Replacing residues in a minibinder against gamma-glutamylcyclotransferase

The target is a tetrapod gamma-glutamylcyclotransferase: MEDSGCEDLRSREAESFLYFAYGSNLLTERIHLRNPSAAFFCVARLQDFKLDFGNFKGKTSETWHGGIATIFQSPGDEVWGVVWKMNKSNLSSLDKQEGVKSGTYVPIEVNVYTQEGKKITCRSYQMKNYESAPPSPQYKKMEKRAHCLSKSGKPLPQTQEKHVG

The starting minibinder is: QEERKELLEEIMAKLEEIAKESGNPQALEFLEVFRKILEAMVGHSAEAMIRQADYAKRMLERMKKNPNGDGFIV

Modelled complex:
Amino acid sequence: MEDSGCEDLRSREAESFLYFAYGSNLLTERIHLRNPSAAFFCVARLQDFKLDFGNFKGKTSETWHGGIATIFQSPGDEVWGVVWKMNKSNLSSLDKQEGVKSGTYVPIEVNVYTQEGKKITCRSYQMKNYESAPPSPQYKKMEKRAHCLSKSGKPLPQTQEKHVG
Amino acid sequence: QEERKELLEEIMAKLEEIAKESGNPQALEFLEVFRKILEAMVGHSAEAMIRQADYAKRMLERMKKNPNGDGFIV
Repeated sequence: MEDSGCEDLRSREAESFLYFAYGSNLLTERIHLRNPSAAFFCVARLQDFKLDFGNFKGKTSETWHGGIATIFQSPGDEVWGVVWKMNKSNLSSLDKQEGVKSGTYVPIEVNVYTQEGKKITCRSYQMKNYESAPPSPQYKKMEKRAHCLSKSGKPLPQTQEKHVG
Repeated sequence: QEERKELLEEIMAKLEEIAKESGNPQALEFLEVFRKILEAMVGHSAEAMIRQADYAKRMLERMKKNPNGDGFIV
């Protein structure tokens, strides 16, 4: 009698899945609001995807301002995030949060790489039906600053002078 | 590599400023996680670091505007 009950409990408690987060669920406090058993597993890279911001089509422009995260396949690009270890009992709760029923995000399975290069299979989520949001103006300034830092080694004024005339 | 570590610290300084402005202790925990992500990225791409830093900034600003909000998405 106890063996049958123990086996059932052990099977349920032992079952887990890995969830790759790249958006708001990078925040421990955020994922724990609805998934308090989520445990940090590792930092990981999702290869051949690119991070984008967008608003679900059919939503007002208010949700457009600030945008919510998504990813899309983009050969050569990469997205970094956190892998959470989740109890399988949280699967429907996570899907519900991601708006799977309404079609806001759809569940996908992805392979991510640990910093050591080990491939692990994770559940993640993708918003497919969206309009891209533009990058913030403050980020354009950071991009220019990073570019300038790359160039700070050697000025090359002769190219500009060659074309004067 | 040295330039990317400097970029990492510049990104973190700007994000810390936003987090300090919010007064939200969750923002500090986020910064610790995000620093680990940036450190892992240093060996890969400055462009990826900047792109994901823009995302981090938007999340921190959203936490400030909407503390009850939608922090449970992706």

All structures and binding changes described here are computed predictions, not experimental observations.

1. E29A + V33A, made in the starting design, is predicted to diminish binding. Both replacements shorten side chains in the binder's second helix. E29 hydrogen-bonds to and rests against target T28, whereas alanine only grazes target L27. Position 33 keeps just a faint contact with target L26. Removing the glutamate relieves a like-charge approach to the target's own E29, but that apparently does not repay the lost contacts. The starting design remains the parent.

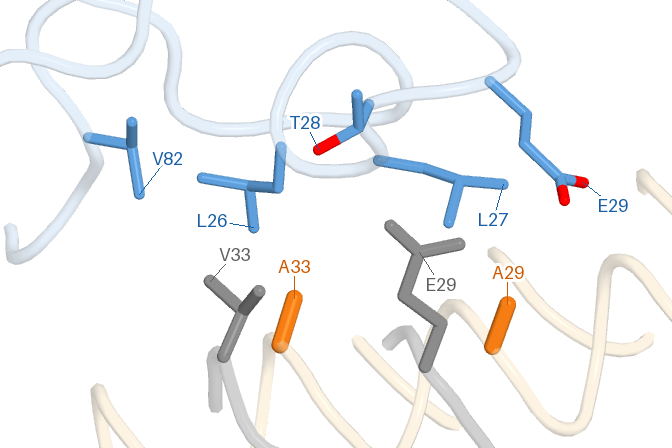
E29A + V33A beside target L26, L27, T28, E29 and V82, with old side chains in gray, new ones in orange and target residues in blue. Here and below, any dashes link polar atoms that lie close in one sampled model; the text counts only contacts that most of the models share.

2. With E3V + K36M, the modelled interaction gets stronger. In helix 2, K36 scarcely reaches target V43, while methionine settles against both V43 and F40. A flexible, uncharged side chain suits these hydrophobic strand residues better than an ammonium group does. In helix 1, valine loses the faint contact that E3 makes with target L149. K36M is therefore the likelier contributor, although the pair is not separated. This variant becomes the parent.

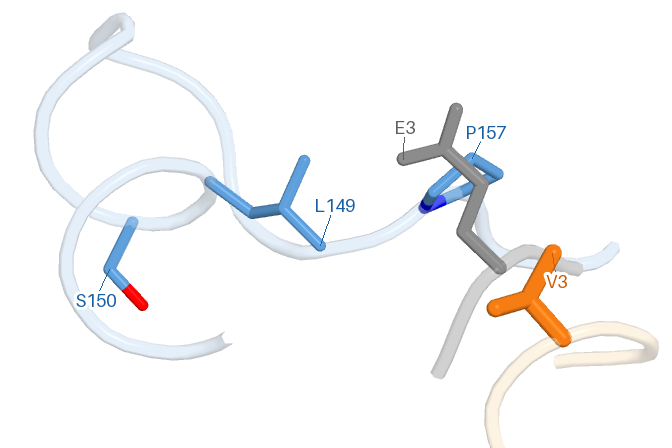
E3V with target L149, S150 and P157.

3. S45N + A53K leaves predicted binding about where it was. Loop residue S45 lies against target E78, and A53 in helix 3 against target Y139, but neither replacement holds a steady contact. The binder shifts, bringing its I37 and A40 onto target V43 while its E47 leaves target H147. Gains and losses may simply cancel, and the parent is retained.

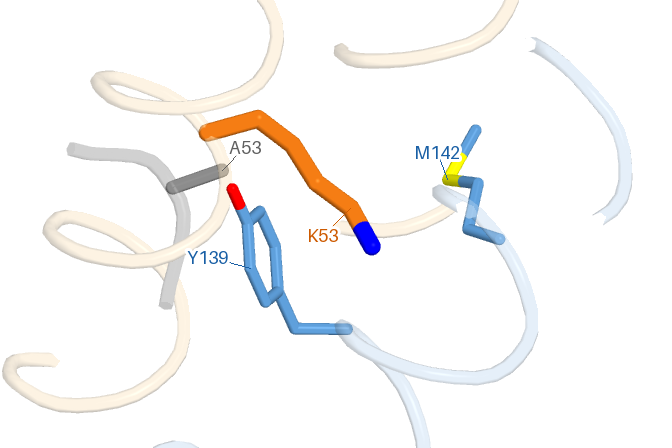
A53K with target Y139 and M142.

4. E47K + V74A is level with the parent by the score. In helix 3, lysine turns a like-charge approach to target D77 into a salt bridge, but it comes near the positive target K50 and gives up the glutamate's contacts with target A146 and H147. At the binder's C-terminus, alanine loses contact with target A69 and a backbone hydrogen bond to target E98. It keeps the backbone pairing with target Y22 and G23, which needs no particular side chain. Neither replacement is carried forward.

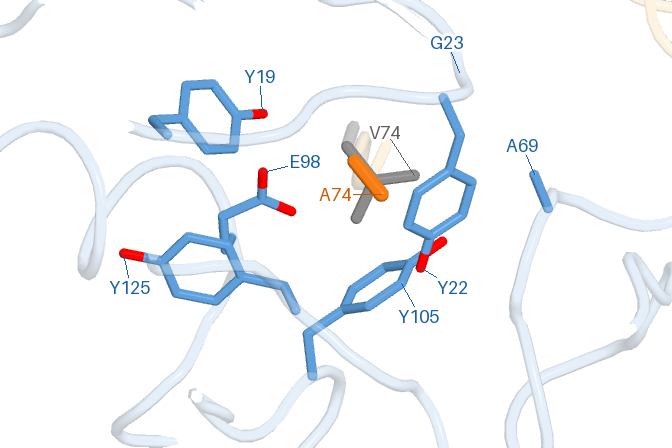
V74A among target Y19, Y22, G23, A69, E98 and Y105.

5. Q26E + E47T + D54K + K57N is expected to enhance affinity. In helix 2, Q26 lies against target E29; the new glutamate instead forms a salt bridge with target R30 and also touches target L27. In helix 3, T47 has no steady contact, which ends the like-charge approach to target D77, and binder R51 now pairs with that aspartate. K54 trades contacts with target P135, S136 and Y139 for one with L149, while N57 stays on target Y139.

The two new salt bridges suggest a better match of charges. With four replacements and a shifted pose, however, no single change can take the credit. All four pass into the new parent.

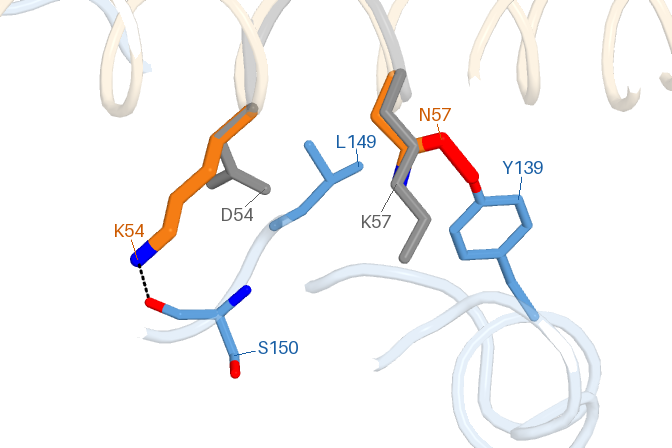
D54K + K57N near target Y139, L149 and S150, with the old binder laid onto the new pose.

6. The variant I18V + H44A + Y55H + G69L is inferior by the score. Loop residue H44 lies against target R45 and W80 and hydrogen-bonds to target E78, and alanine does none of this. In helix 3, histidine still touches target L51 but lacks the tyrosine's hydrogen bond to its backbone. In the C-terminal loop, L69 rests on target R30, replacing the glycine's backbone hydrogen bond to it. V18 merely brushes target Q138. The loss of three hydrogen bonds is a plausible cause, and the parent stays.

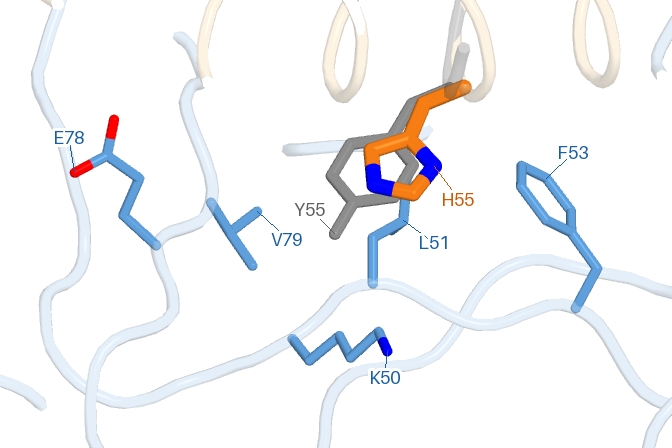
Y55H with target K50, L51, F53, E78 and V79.

7. For F30L + I73R, the model predicts diminished binding. Leucine in helix 2 keeps the contact with target L27, though it offers less surface than the ring. Near the C-terminus, I73 touches target E98, and arginine adds hydrogen bonds involving target S24 and Q97 without forming a salt bridge to E98. Elsewhere, binder Q52 loses its hold on target W80, and binder H44 leaves target R45. The new polar contacts apparently cannot offset these losses, so both replacements are dropped.

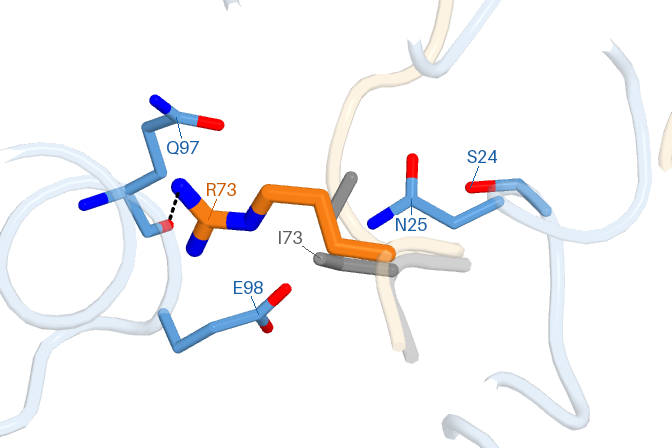
I73R with target S24, N25, Q97 and E98.

8. The modelled interaction gets much weaker with E39Y + A48H + Y55W + N57V. Tryptophan at 55 spreads across target Y22, G23, L26, L51 and F53, but loses the hydrogen bond to the L51 backbone. Also in helix 3, H48 adds target D77 to the alanine's contact with E78, and V57 exchanges target Y139 for Q138 and M142. Y39 in helix 2 finds no steady partner. The binder moves, separating its R58 from target P135 and its M59 from target F53. The added bulk may push helix 3 out of place, and the variant is set aside.

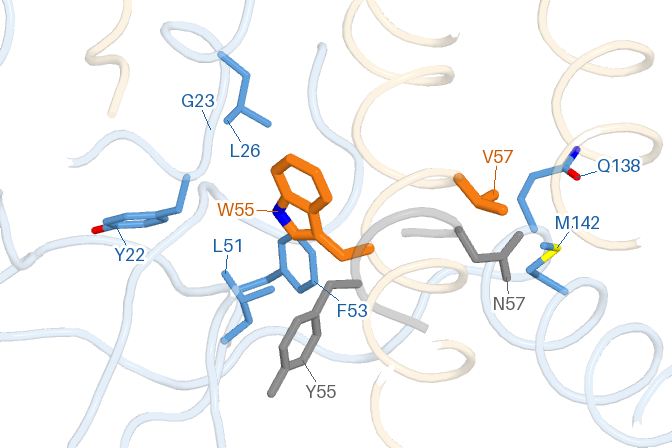
Y55W + N57V with target Y22, G23, L26, L51, F53, Q138 and M142.

9. E17S + E29L + E39A + E61R, which removes four glutamates, is expected to reduce affinity. In helix 1, serine cannot maintain the salt bridge from E17 to target R145. In helix 3, arginine loses the hydrogen bond from E61 to target S136 and only skims target Q138. Leucine at 29 avoids repelling target E29 but no longer touches target L27, and A39 loses a marginal contact with target Q115. The two lost polar interactions probably outweigh the relief of repulsion. The parent is unchanged.

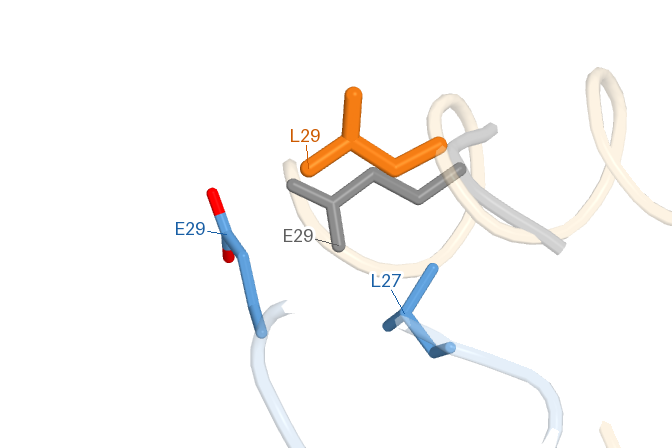
E29L beside target L27 and E29.

10. H44A + N57R makes no appreciable difference to predicted affinity. Arginine at 57 lies on target Y139, as asparagine and lysine do. Alanine at 44 gives up target R45, W80 and the hydrogen bond to E78, which it now only grazes. Unless the arginine compensates, those histidine contacts are worth less than they appear, and the setback in variant 6 may owe more to its other replacements. The parent is kept.

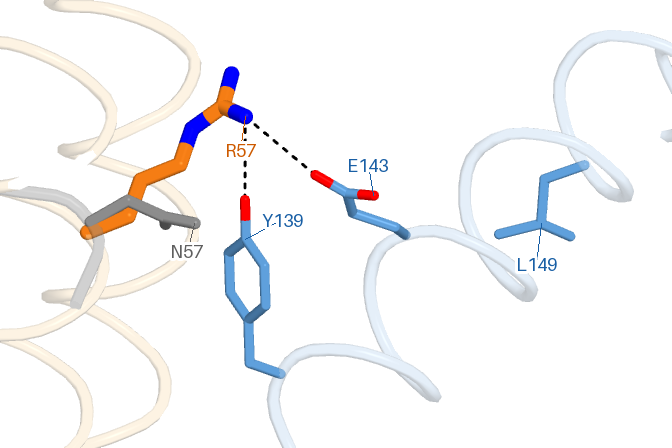
N57R with target Y139, E143 and L149.

11. G43A + H44F + E61N + V74A is predicted to diminish binding sharply. Phenylalanine preserves the contacts of position 44 with target R45 and W80 but cannot hydrogen-bond to target E78. The shorter N61 loses the hydrogen bond to target S136. A74 loses target A69 and a backbone hydrogen bond to target Y19, and binder R51 switches its salt bridge from target D77 to E78.

Loop position 43 has no steady target contact either way, though replacing glycine can strain a turn. Since V74A is tolerated in variant 4, it is hard to blame alone, and the contacts do not fully explain so large a drop. None of the four is kept.

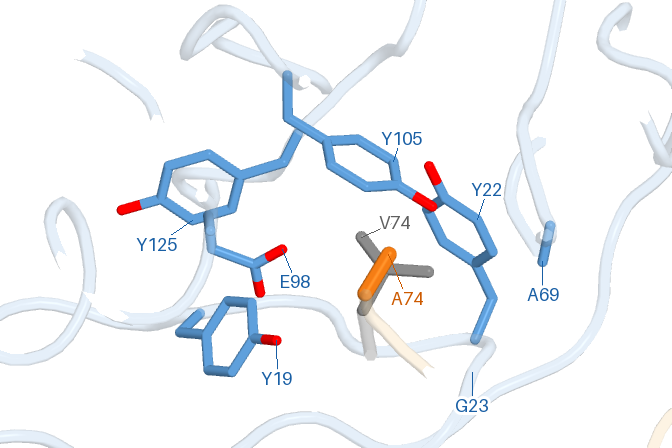
V74A with target Y19, Y22, G23, A69, Y105 and Y125.

12. By the score, Y55F + N68D is inferior to the parent. Loop position 68 makes no steady target contact before or after. Phenylalanine lacks the tyrosine hydroxyl, and the hydrogen bond to the backbone of target L51 disappears, although the ring now also touches target Y22, G23, F53 and A69. The pose shifts, and binder R58 loses its hydrogen bonds to the backbone of target G66 and A133. The hydroxyl may help position helix 3, which would fit the histidine and tryptophan variants too, though an effect of the added negative charge cannot be excluded. The parent stands.

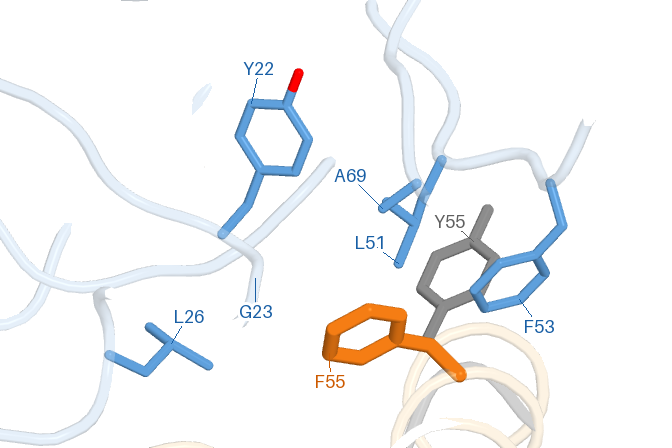
Y55F among target Y22, G23, L26, L51, F53 and A69, with the old binder laid onto the new pose.

13. A48N + R58T is expected to reduce affinity greatly. Both positions are in helix 3. N48 touches target E78 just as alanine does. R58 lies against target F53 and P135 and reaches the backbone of target G66 and A133, to which its guanidinium group can donate hydrogen bonds. The short threonine keeps only F53. The binder shifts, and its Y55 loses the hydrogen bond to target L51. Losing the arginine is the likeliest cause, and the variant is discarded.

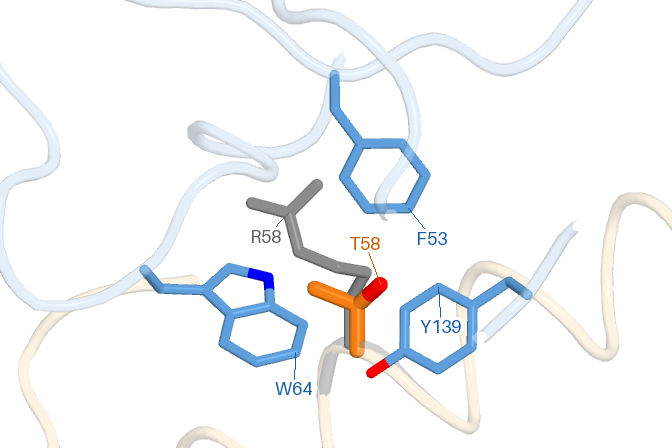
R58T with target F53, W64 and Y139, with the old binder laid onto the new pose.

14. E21G + A48R + E61Q + G69M makes the modelled interaction weaker. R48 gains a salt bridge with target D77 and a hydrogen bond to the backbone of target G76. M69 touches target S24 and R30 but forfeits the glycine's backbone hydrogen bond, and Q61 loses target S136. Binder I37 also comes away from target L26 and G81. Position 21 has no steady target contact, but glycine there may destabilize helix 1. The new salt bridge seems too little to cover these costs, so the parent remains.

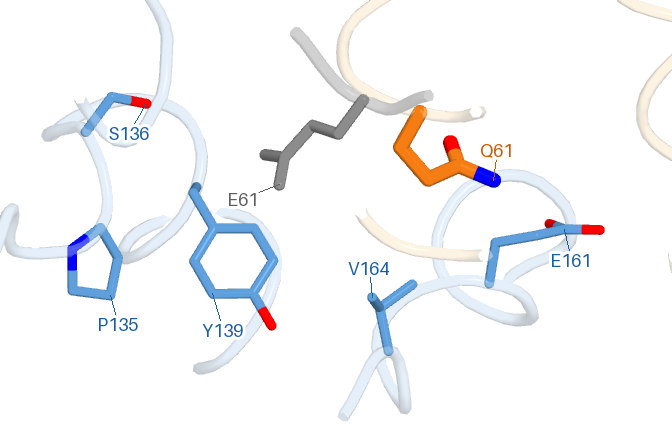
E61Q with target P135, S136, Y139, E161 and V164.

15. Predicted binding diminishes with H44R + E61Q. Arginine keeps the contacts with target R45 and W80 and forms a salt bridge with target E78, but it also brings its positive charge close to R45. Glutamine hydrogen-bonds to target Q138 in place of S136, and binder R58 slips off target P135. Either the repulsion or the loss of S136 could be responsible; every variant that replaces E61 loses that hydrogen bond and scores lower. Neither replacement is adopted.

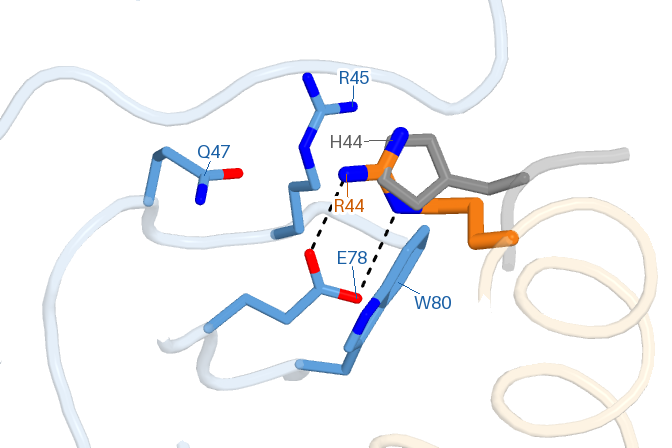
H44R with target R45, Q47, E78 and W80.

16. I37Y + A53I is far inferior by the score. In helix 2, I37 fits against target L26, V43 and G81, and tyrosine keeps all three while adding V82. In helix 3, A53 hardly meets target L149, whereas isoleucine presses on target M142. The pose shifts, binder H44 leaves target R45, and binder Y55 exchanges its hydrogen bond to the target L51 backbone for one to Y22. The larger side chains probably disturb a snug fit, although their effects cannot be separated. The parent is retained.

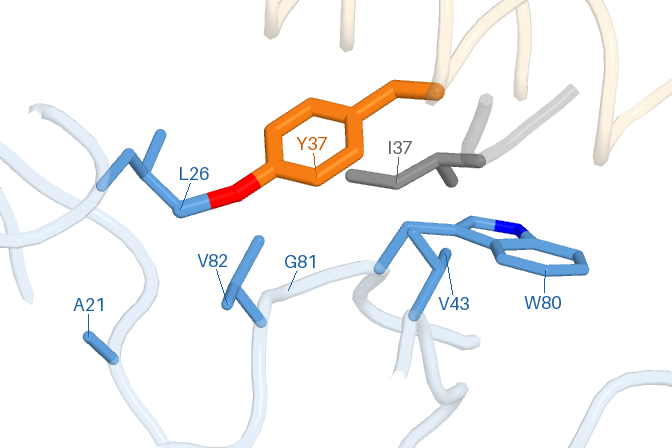
I37Y with target A21, L26, V43, W80, G81 and V82.

The best design overall is variant 5, which carries E3V + Q26E + K36M + E47T + D54K + K57N. It is far superior to the starting design by the score, and its interface is predicted with confidence.

Its sequence is: QEVRKELLEEIMAKLEEIAKESGNPEALEFLEVFRMILEAMVGHSATAMIRQAKYANRMLERMKKNPNGDGFIV

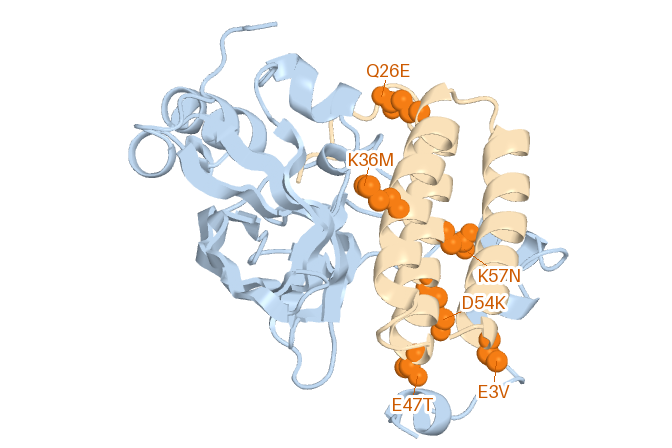
The final complex, with the target in pale blue, the binder in pale orange and the side chains that differ from the start as orange spheres.

Against this target, the predictions favor a hydrophobic face on binder helix 2, with F30 on target L27, methionine at 36 on target F40 and V43, and a compact isoleucine at 37 against target L26, V43 and G81. Around that face they favor complementary charges: binder E17 with target R145, E26 with target R30, and R51 with target D77, with a neutral residue at binder position 47.

In helix 3, they favor side chains that make specific hydrogen bonds: Y55 to the backbone of target L51, R58 to the backbone of target G66 and A133, and E61 to target S136. The binder's C-terminal loop contributes largely through its backbone, with G69 bonding to target R30 and V74 pairing with target Y22 and G23. Binder position 57 accepts several polar residues against target Y139, and alanine appears tolerable at 44.

The predictions argue against shortening R58, replacing Y55 or E61, enlarging A48 or G69, and adding bulk at 37 and 53 together. These preferences are inferred from combined replacements, but one pattern recurs: extra contacts do not improve predicted binding when they come at the expense of the hydrogen bonds that seem to hold the binder in place.